Q: The target is a RelE/ParE family toxin from a type II toxin-antitoxin system of Epilithonimonas sp.: MYIELSFQALQDIEEILEYYSRINQKLPTKFLERIEEAKSRIVNSELGFEIKYKTVRTVLLKQFPYHLHYVLKDDNIIIIAVLHSRINPKTYLY

The starting design is a 64-residue minibinder: MEESFKEQAERIKKRFARLRDRLLEEAEDSDDESDEDRARALKLLLEFFAEMDEQIERFLERNE

The two are predicted to dock like this:
């Protein structure tokens, strides 16, 4: 099982890293640590679970108010966006 | 104005490279992190930006 970040999700992360870098120089790497931790939780939760390809799923990052939005496609997991928790995910996802 | 996908990708690459260089420098210069924490931070940063470079290349290939 392979996790891929879409180009949009990578751009979302870059904007978040830029934002946090202006607040505290240690926050960008802490944010990336939470991203990797959340990717592991996605892999662990999706092993052996049948997935509907039309459903966007989310996972909340620890310590940061952001959700990873992802879909399952074929045998891969694709993170399609990284959005602030105060943003309604259904408003930004079609 | 019709910007080529190549021109768009080059602008994005420059923006990402500036952030990458700043974050790597800040992580190397951290004065209150253990050596292991600093190395882990640098690894995470390098891996993230390597993935960004790969996705930019894929974007260009798909849009020729």
């Amino acid at each position: 099982m392979y996790i891929e970040l879409s180009f949009q999700a990578l751009q979302d992360i870059e904007e978040i890293l830029e934002y946090y870098s202006r607040i505290n120089q240690k926050l960008p790497t802490k944010f990336l640590e939470r991203i990797e931790e959340a990717k592991s939780r996605i892999v662990n939760s999706e092993l052996g679970f049948e997935i509907k390809y039309k459903t966007v799923r989310t996972v909340l990052l620890k310590q940061f108010p952001y959700h990873l939005h992802y879909v399952l496609k074929d045998d891969n997991i694709i993170i399609i966006a990284v959005l602030h928790s105060r943003i309604n995910p259904k408003t930004y996802l079609y | 104005m019709e910007e080529s996908f190549k021109e768009q990708a080059e602008r994005i690459k420059k923006r990402f490279a500036r952030l990458r260089d700043r974050l790597l420098e800040e992580a190397e210069d951290s004065d209150d992190e253990s050596d292991e924490d600093r190395a882990r931070a640098l690894k995470l940063l390098l891996e993230f930006f390597a993935e960004m470079d790969e996705q930019i290349e894929r974007f260009l290939e798909r849009n020729e």

How does it sit?

A: All structures and outcomes here are computed predictions, with nothing measured. Two binder helices lie against the target. The first runs past target F7, E14 and E18. The second covers target L10, I13, L17 and L32 and reaches the strand holding E4 and L5. The loop between them forms salt bridges with target K26.

Q: What's the binding outcome of swapping the binder's R to K at position 58?

A: No meaningful shift is predicted. Either positive side chain pairs with target E4. The start remains the current lead.

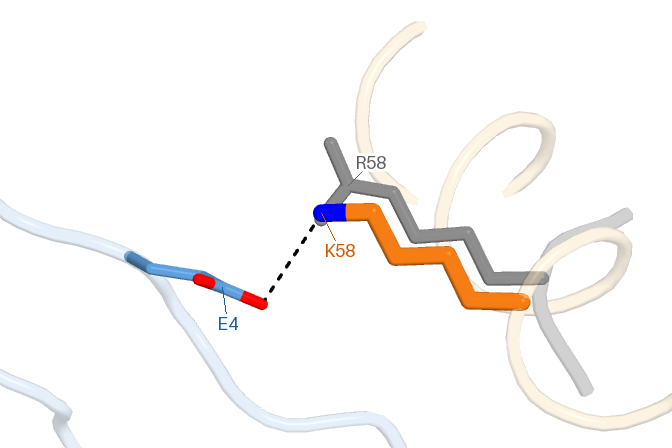
R to K at position 58 beside target E4, with the old side chain gray, the new one orange and target residues blue. Dashes in these pictures mark polar contacts in a single prediction; the text goes by what most predictions agree on, which may be fewer bonds.

Q: True or false: F to L at position 16, L to A at 44 and L to V at 45 would favor binding.

A: False; they are predicted to disfavor it greatly. Binder L16 loses target Q11, A44 loses target E33, and V45 only grazes target T29 and L32. Shrinking three side chains together probably leaves the interface underfilled.

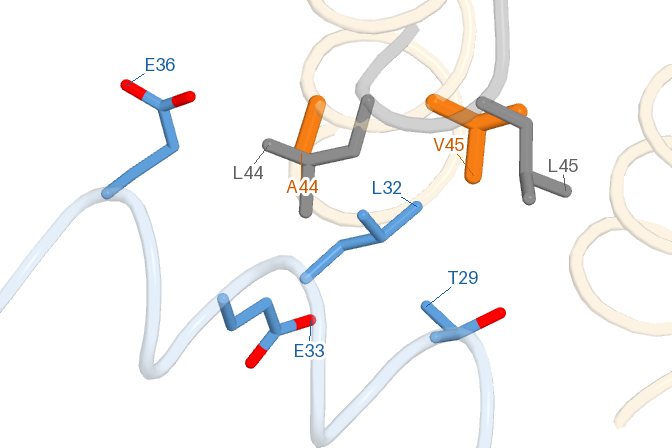
L to A at position 44 and L to V at 45, with target T29, L32 and E33.

Q: Would F to Y at position 48 outperform the current lead?

A: No, it is expected to underperform. The ring keeps target I13, L17 and L32 but loses L10. This greasy patch may be a poor home for a hydroxyl.

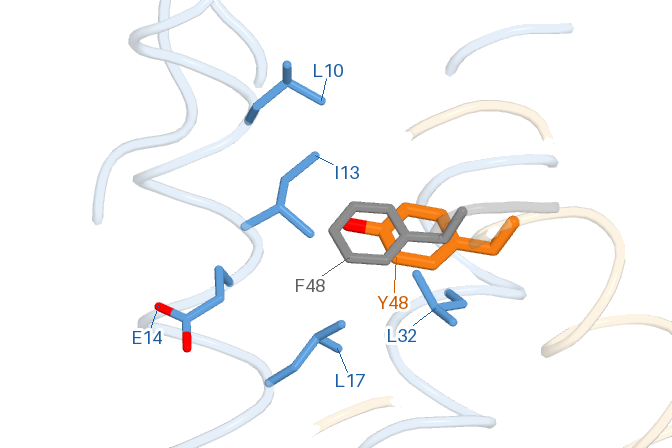
F to Y at position 48, with target L10, I13, L17 and L32.

Q: Are F to L at position 16, L to P at 44 and E to S at 51 likely to strengthen binding?

A: No, weaker binding is predicted. Binder L16 loses target Q11, S51 leaves target L5 and L10, and P44 trades target E33 for T29. Proline may also strain the second helix.

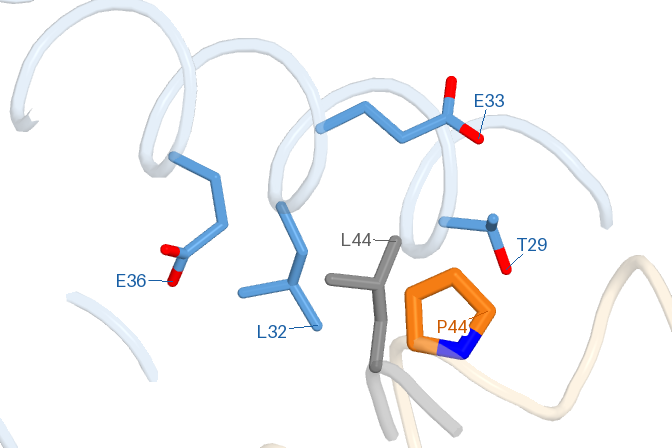
L to P at position 44, with target T29 and E33.

Q: What comes of I to V at position 12, L to Q at 23 and F to W at 59?

A: A reduction in predicted binding. Binder V12 and W59 both still meet target F7, while Q23 keeps target P28 but loses L17. The polar glutamine or the bulky tryptophan could be responsible, but no swap is isolated.

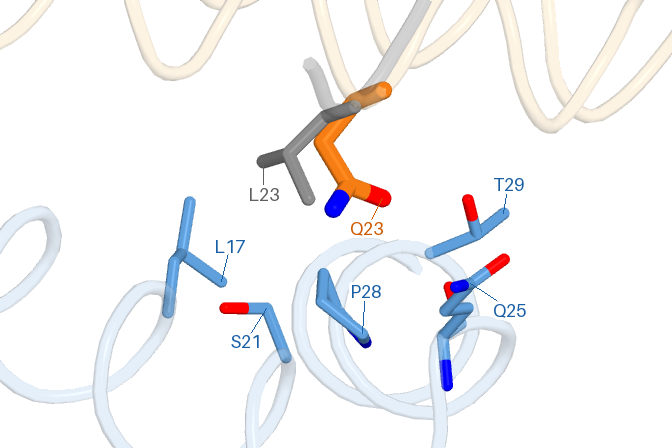
L to Q at position 23, with target L17 and P28.

Q: True or false: F to H at position 59 would favor binding.

A: True, as modelled, and this design becomes the current lead. Histidine preserves the contact with target F7 and adds a hydrogen bond to the backbone of target L5. A compact, polar ring seems to suit this end of the strand.

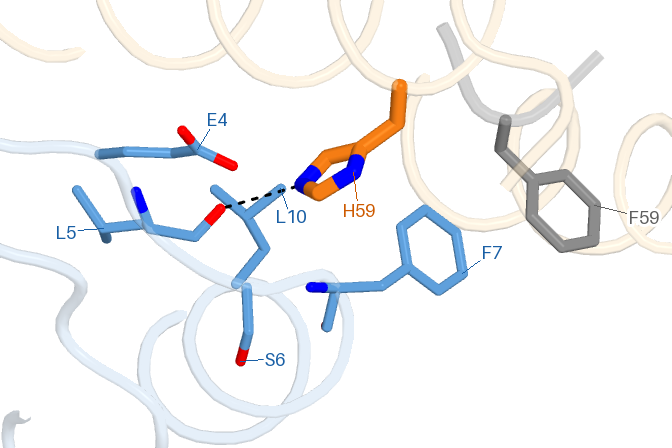
F to H at position 59, with target L5, S6 and F7.

Q: Would adding A to V at position 9, R to K at 15 and Q to F at 55 outperform that lead?

A: No, it is predicted to underperform. Binder V9 loses target F7, though K15 keeps the salt bridge to target E14. Phenylalanine cannot make glutamine's hydrogen bonds to the target backbone at I3 and L5, and its bulk may disturb binder H59, which loses its own bond.

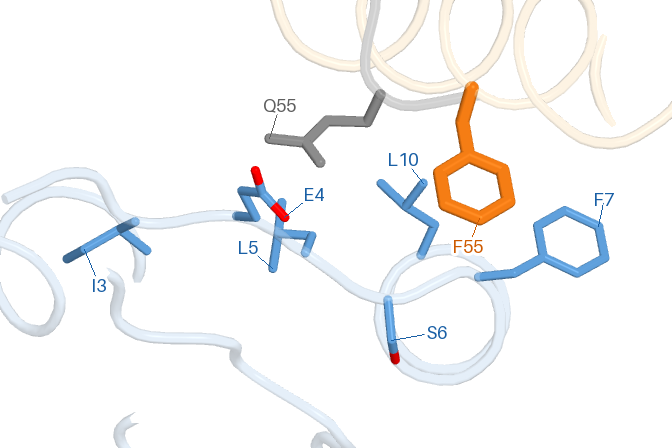
Q to F at position 55, with target I3, L5, F7 and L10.

Q: Are E to K at position 26, F to L at 48 and R to Y at 62 likely to strengthen binding?

A: No, much weaker binding is expected. Binder L48 touches target L10 instead of I13, L17 and L32, Y62 drops the salt bridge to target E4, and K26 hardly reaches target Q25. Losses of packing and charge pairing plausibly add up.

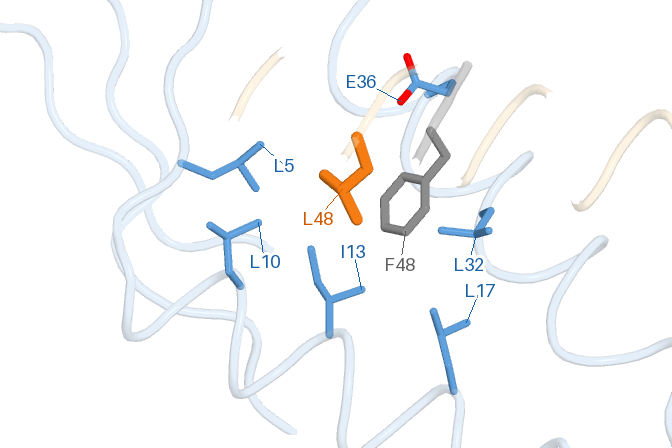
F to L at position 48, with target L10, I13, L17 and L32.

Q: What's the outcome of Q to T at position 8, R to L at 15 and F to W at 16?

A: A large predicted reduction. Binder T8 gains a hydrogen bond to target Q11, but L15 cannot form a salt bridge with target E14, and W16 loses target L10 and E14. The binder shifts position, perhaps because tryptophan fits poorly here.

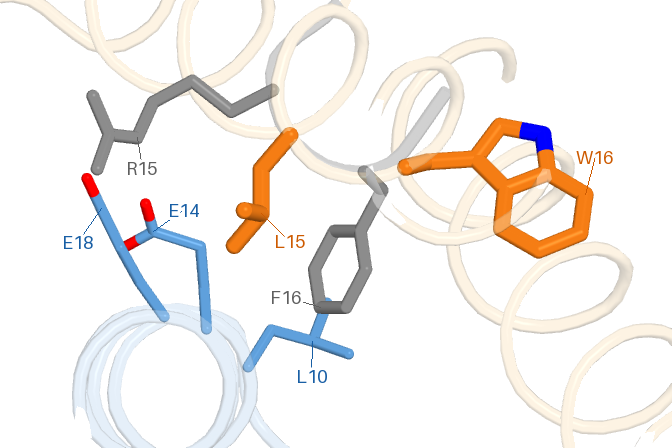
R to L at position 15 and F to W at 16, with target L10, E14 and E18.

Q: True or false: F to L at position 16, L to R at 19 and L to F at 23 would favor binding.

A: False; computed binding falls sharply. Binder R19 forms salt bridges with target E14 and E18, but gives up target L17. Binder L16 loses target L10, F23 moves from target P28 to T29, and the binder settles differently. New charge pairs apparently cannot replace the old hydrophobic fit.

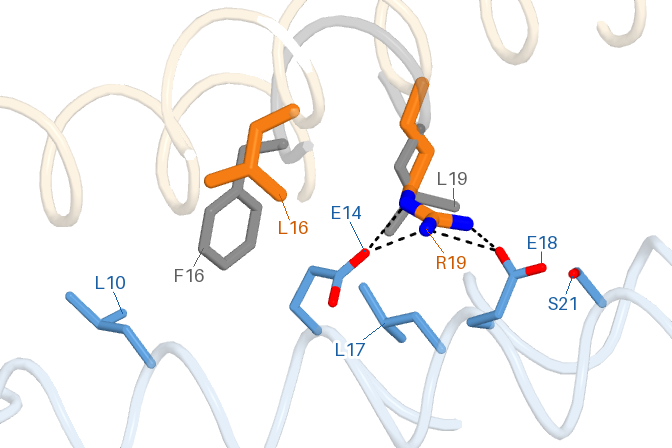
L to R at position 19 and F to L at 16, with target L10, E14, L17 and E18.

Q: Would F to W at position 16, E to R at 51 and R to Y at 62 outperform the current lead?

A: No, the design is expected to fall behind. Binder W16 trades target L10 for F7, while the other swaps remove salt bridges to target K39 and E4. Any of these may contribute.

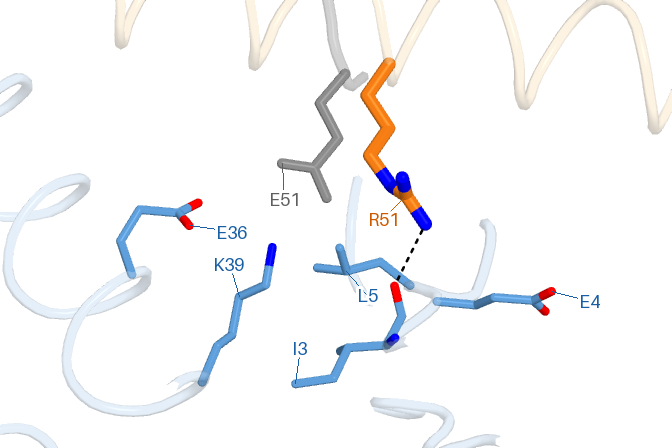
E to R at position 51, with target E36 and K39.

Q: Is R to Q at position 11 likely to strengthen binding?

A: No, it is predicted to be neutral. The arginine only brushes target Q11 and the glutamine makes no lasting contact, so little seems at stake. The swap is not kept.

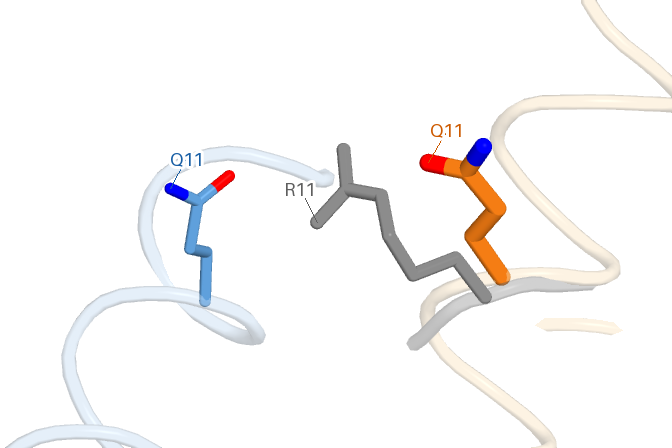
R to Q at position 11, with target Q11.

Q: What results from R to K at position 15, R to K at 22 and Q to I at 55?

A: A reduction in modelled binding. The lysines miss the salt bridges to target E14 and E18. Binder I55 rests against target L5, F7 and L10 without hydrogen bonding, and binder H59 loses its backbone bond. Polar contacts thus thin out along both helices, which may explain the drop.

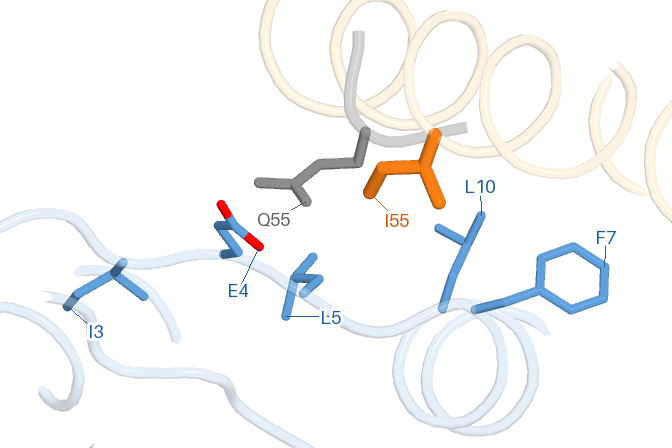
Q to I at position 55, with target I3, L5, F7 and L10.

Q: True or false: A to K at position 9, E to W at 26 and F to L at 48 would favor binding.

A: False; they are predicted to disfavor it strongly. Binder K9 keeps target F7 and W26 engages target Q25 and K26, but the salt bridge from binder D32 to target K26 disappears. Binder L48 loses target I13 and L17, again suggesting that leucine covers too little of this patch.

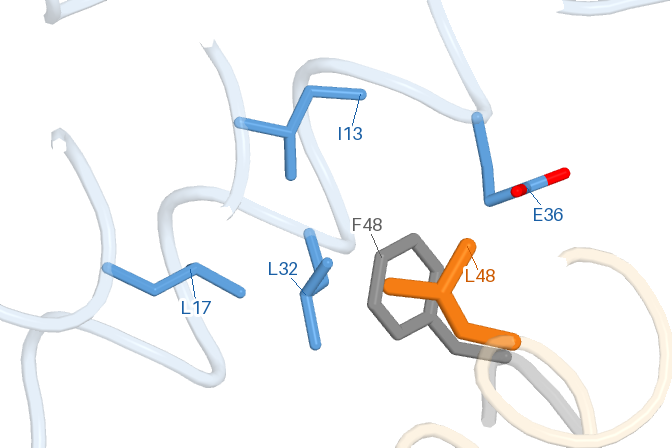
F to L at position 48, with target I13, L17 and L32.

Q: Would Q to R at position 8, R to K at 15 and L to F at 44 outperform the current lead?

A: Yes, it is predicted to, and all three swaps join H59 in the new lead. Binder R8 still meets target F7, and K15 touches target E14 without the salt bridge. Binder F44 leaves target T29 to span L32, E33 and E36. Its broader ring may cover that helix better, though the credit belongs to the set.

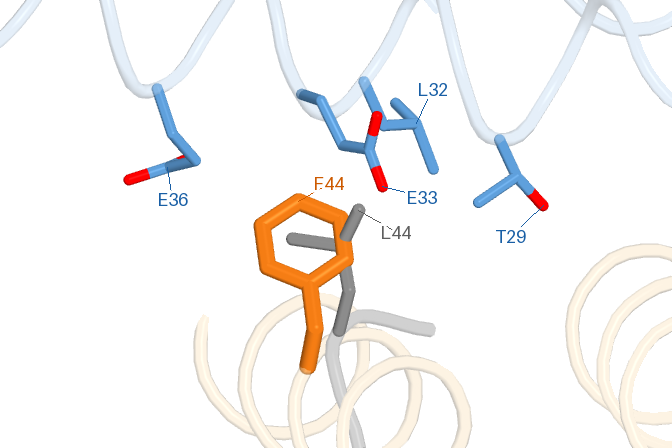
L to F at position 44, with target T29, L32, E33 and E36.

Q: Is H to Y at position 59 likely to strengthen binding?

A: No, it is expected to weaken it greatly. Tyrosine still bonds to the target backbone and touches target F7, so its own contacts don't explain the drop. Binder Q55 loses target I3 and L10, hinting that the longer side chain displaces its neighbor.

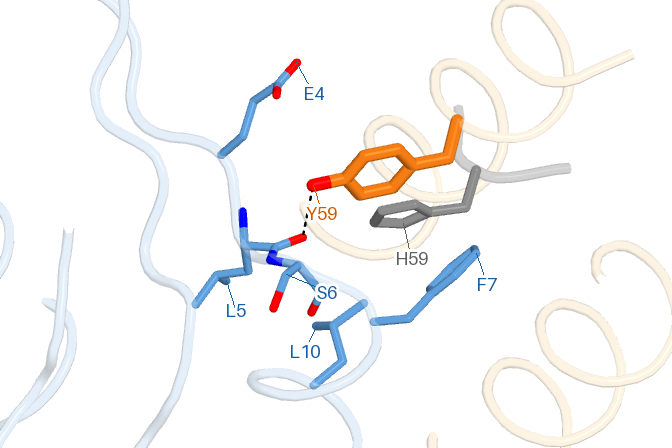
H to Y at position 59, with target L5, S6 and F7.

Q: What's the outcome of I to L at position 12, E to I at 26 and Q to A at 55?

A: No meaningful predicted shift, so the lead stands. Binder A55 gives up hydrogen bonds to target Y2, I3 and L5, and I26 one to target Q25, while L12 adds target L10 and E14. Extra packing may offset the missing bonds.

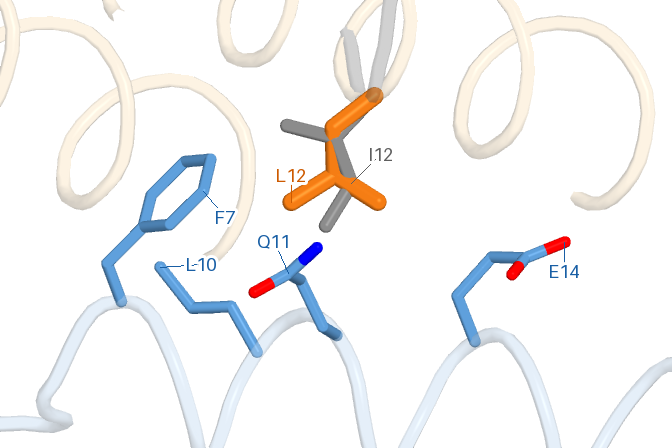
I to L at position 12, with target F7, L10, Q11 and E14.

Q: True or false: E to D at position 26, F to M at 48 and Q to L at 55 would favor binding.

A: False; modelled binding is far weaker. Binder D26 loses target Q25, M48 trades target L32 and E36 for L10, and L55 leaves the strand for target F7. The whole binder moves, possibly because three separate footholds change at once.

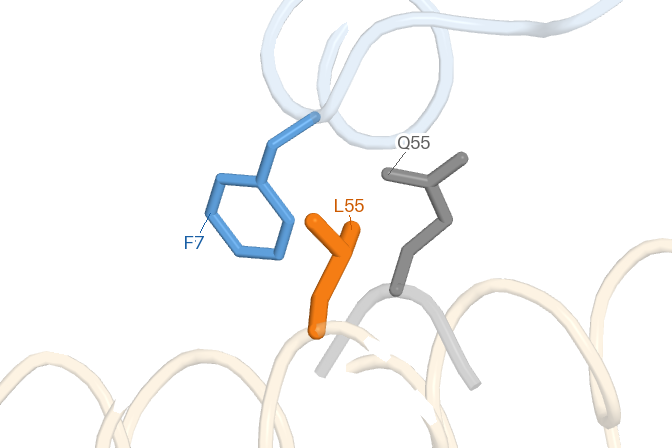
Q to L at position 55 beside target F7, with the old binder laid onto the new pose.

Q: Would L to A at position 45, Q to E at 55 and R to K at 58 outperform the current lead?

A: No, it is predicted to trail far behind. Binder A45 loses target T29, K58 loses target Y2, and E55 keeps only target L10. Glutamate lacks glutamine's hydrogen bond donor and may also be repelled by target E4, though its share is unresolved.

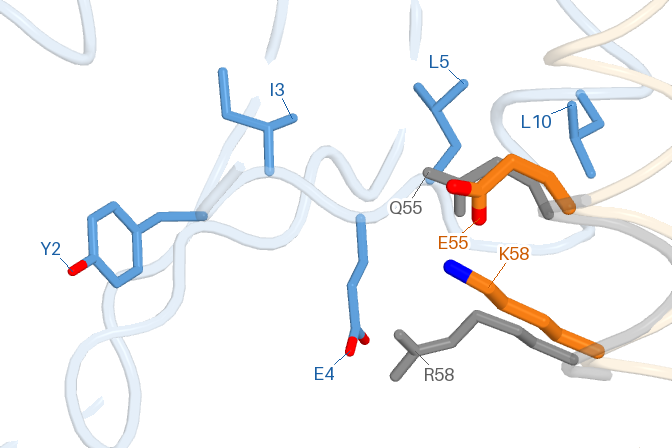
Q to E at position 55 and R to K at 58, with target Y2, I3, E4, L5 and L10.

Q: Which design is best overall?

A: The one carrying Q to R at position 8, R to K at 15, L to F at 44 and F to H at 59. It is predicted to bind far better than the start, with a confidently modelled interface.

Its sequence is: MEESFKERAERIKKKFARLRDRLLEEAEDSDDESDEDRARALKFLLEFFAEMDEQIERHLERNE

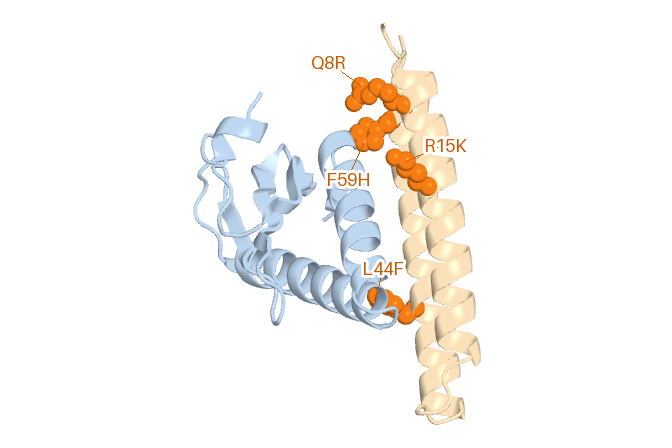
The final complex, with the target pale blue, the binder pale orange and side chains that differ from the start as orange spheres.

Q: What does this target want from a binder?

A: The predictions favor a well-filled hydrophobic center: binder F16 and L19 against target L10, I13 and L17, and binder F44, L45 and F48 along target T29, L32 and E36. At the target's strand they favor a compact hydrogen-bonding ring, histidine, at binder position 59. Binder Q55 bonds to the same strand, although alanine is tolerated there in one combination. At the rim, binder R22, D32 and R62 pair with target E18, K26 and E4 respectively.

Single swaps argue against tyrosine at binder position 48 or 59. Less directly, combined swaps argue against replacing F16, shrinking 44, 45 or 48, and placing large hydrophobic residues or glutamate at 55. Throughout, the predictions favor side chains whose size fits the site, since extra salt bridges or contacts can accompany a weaker design.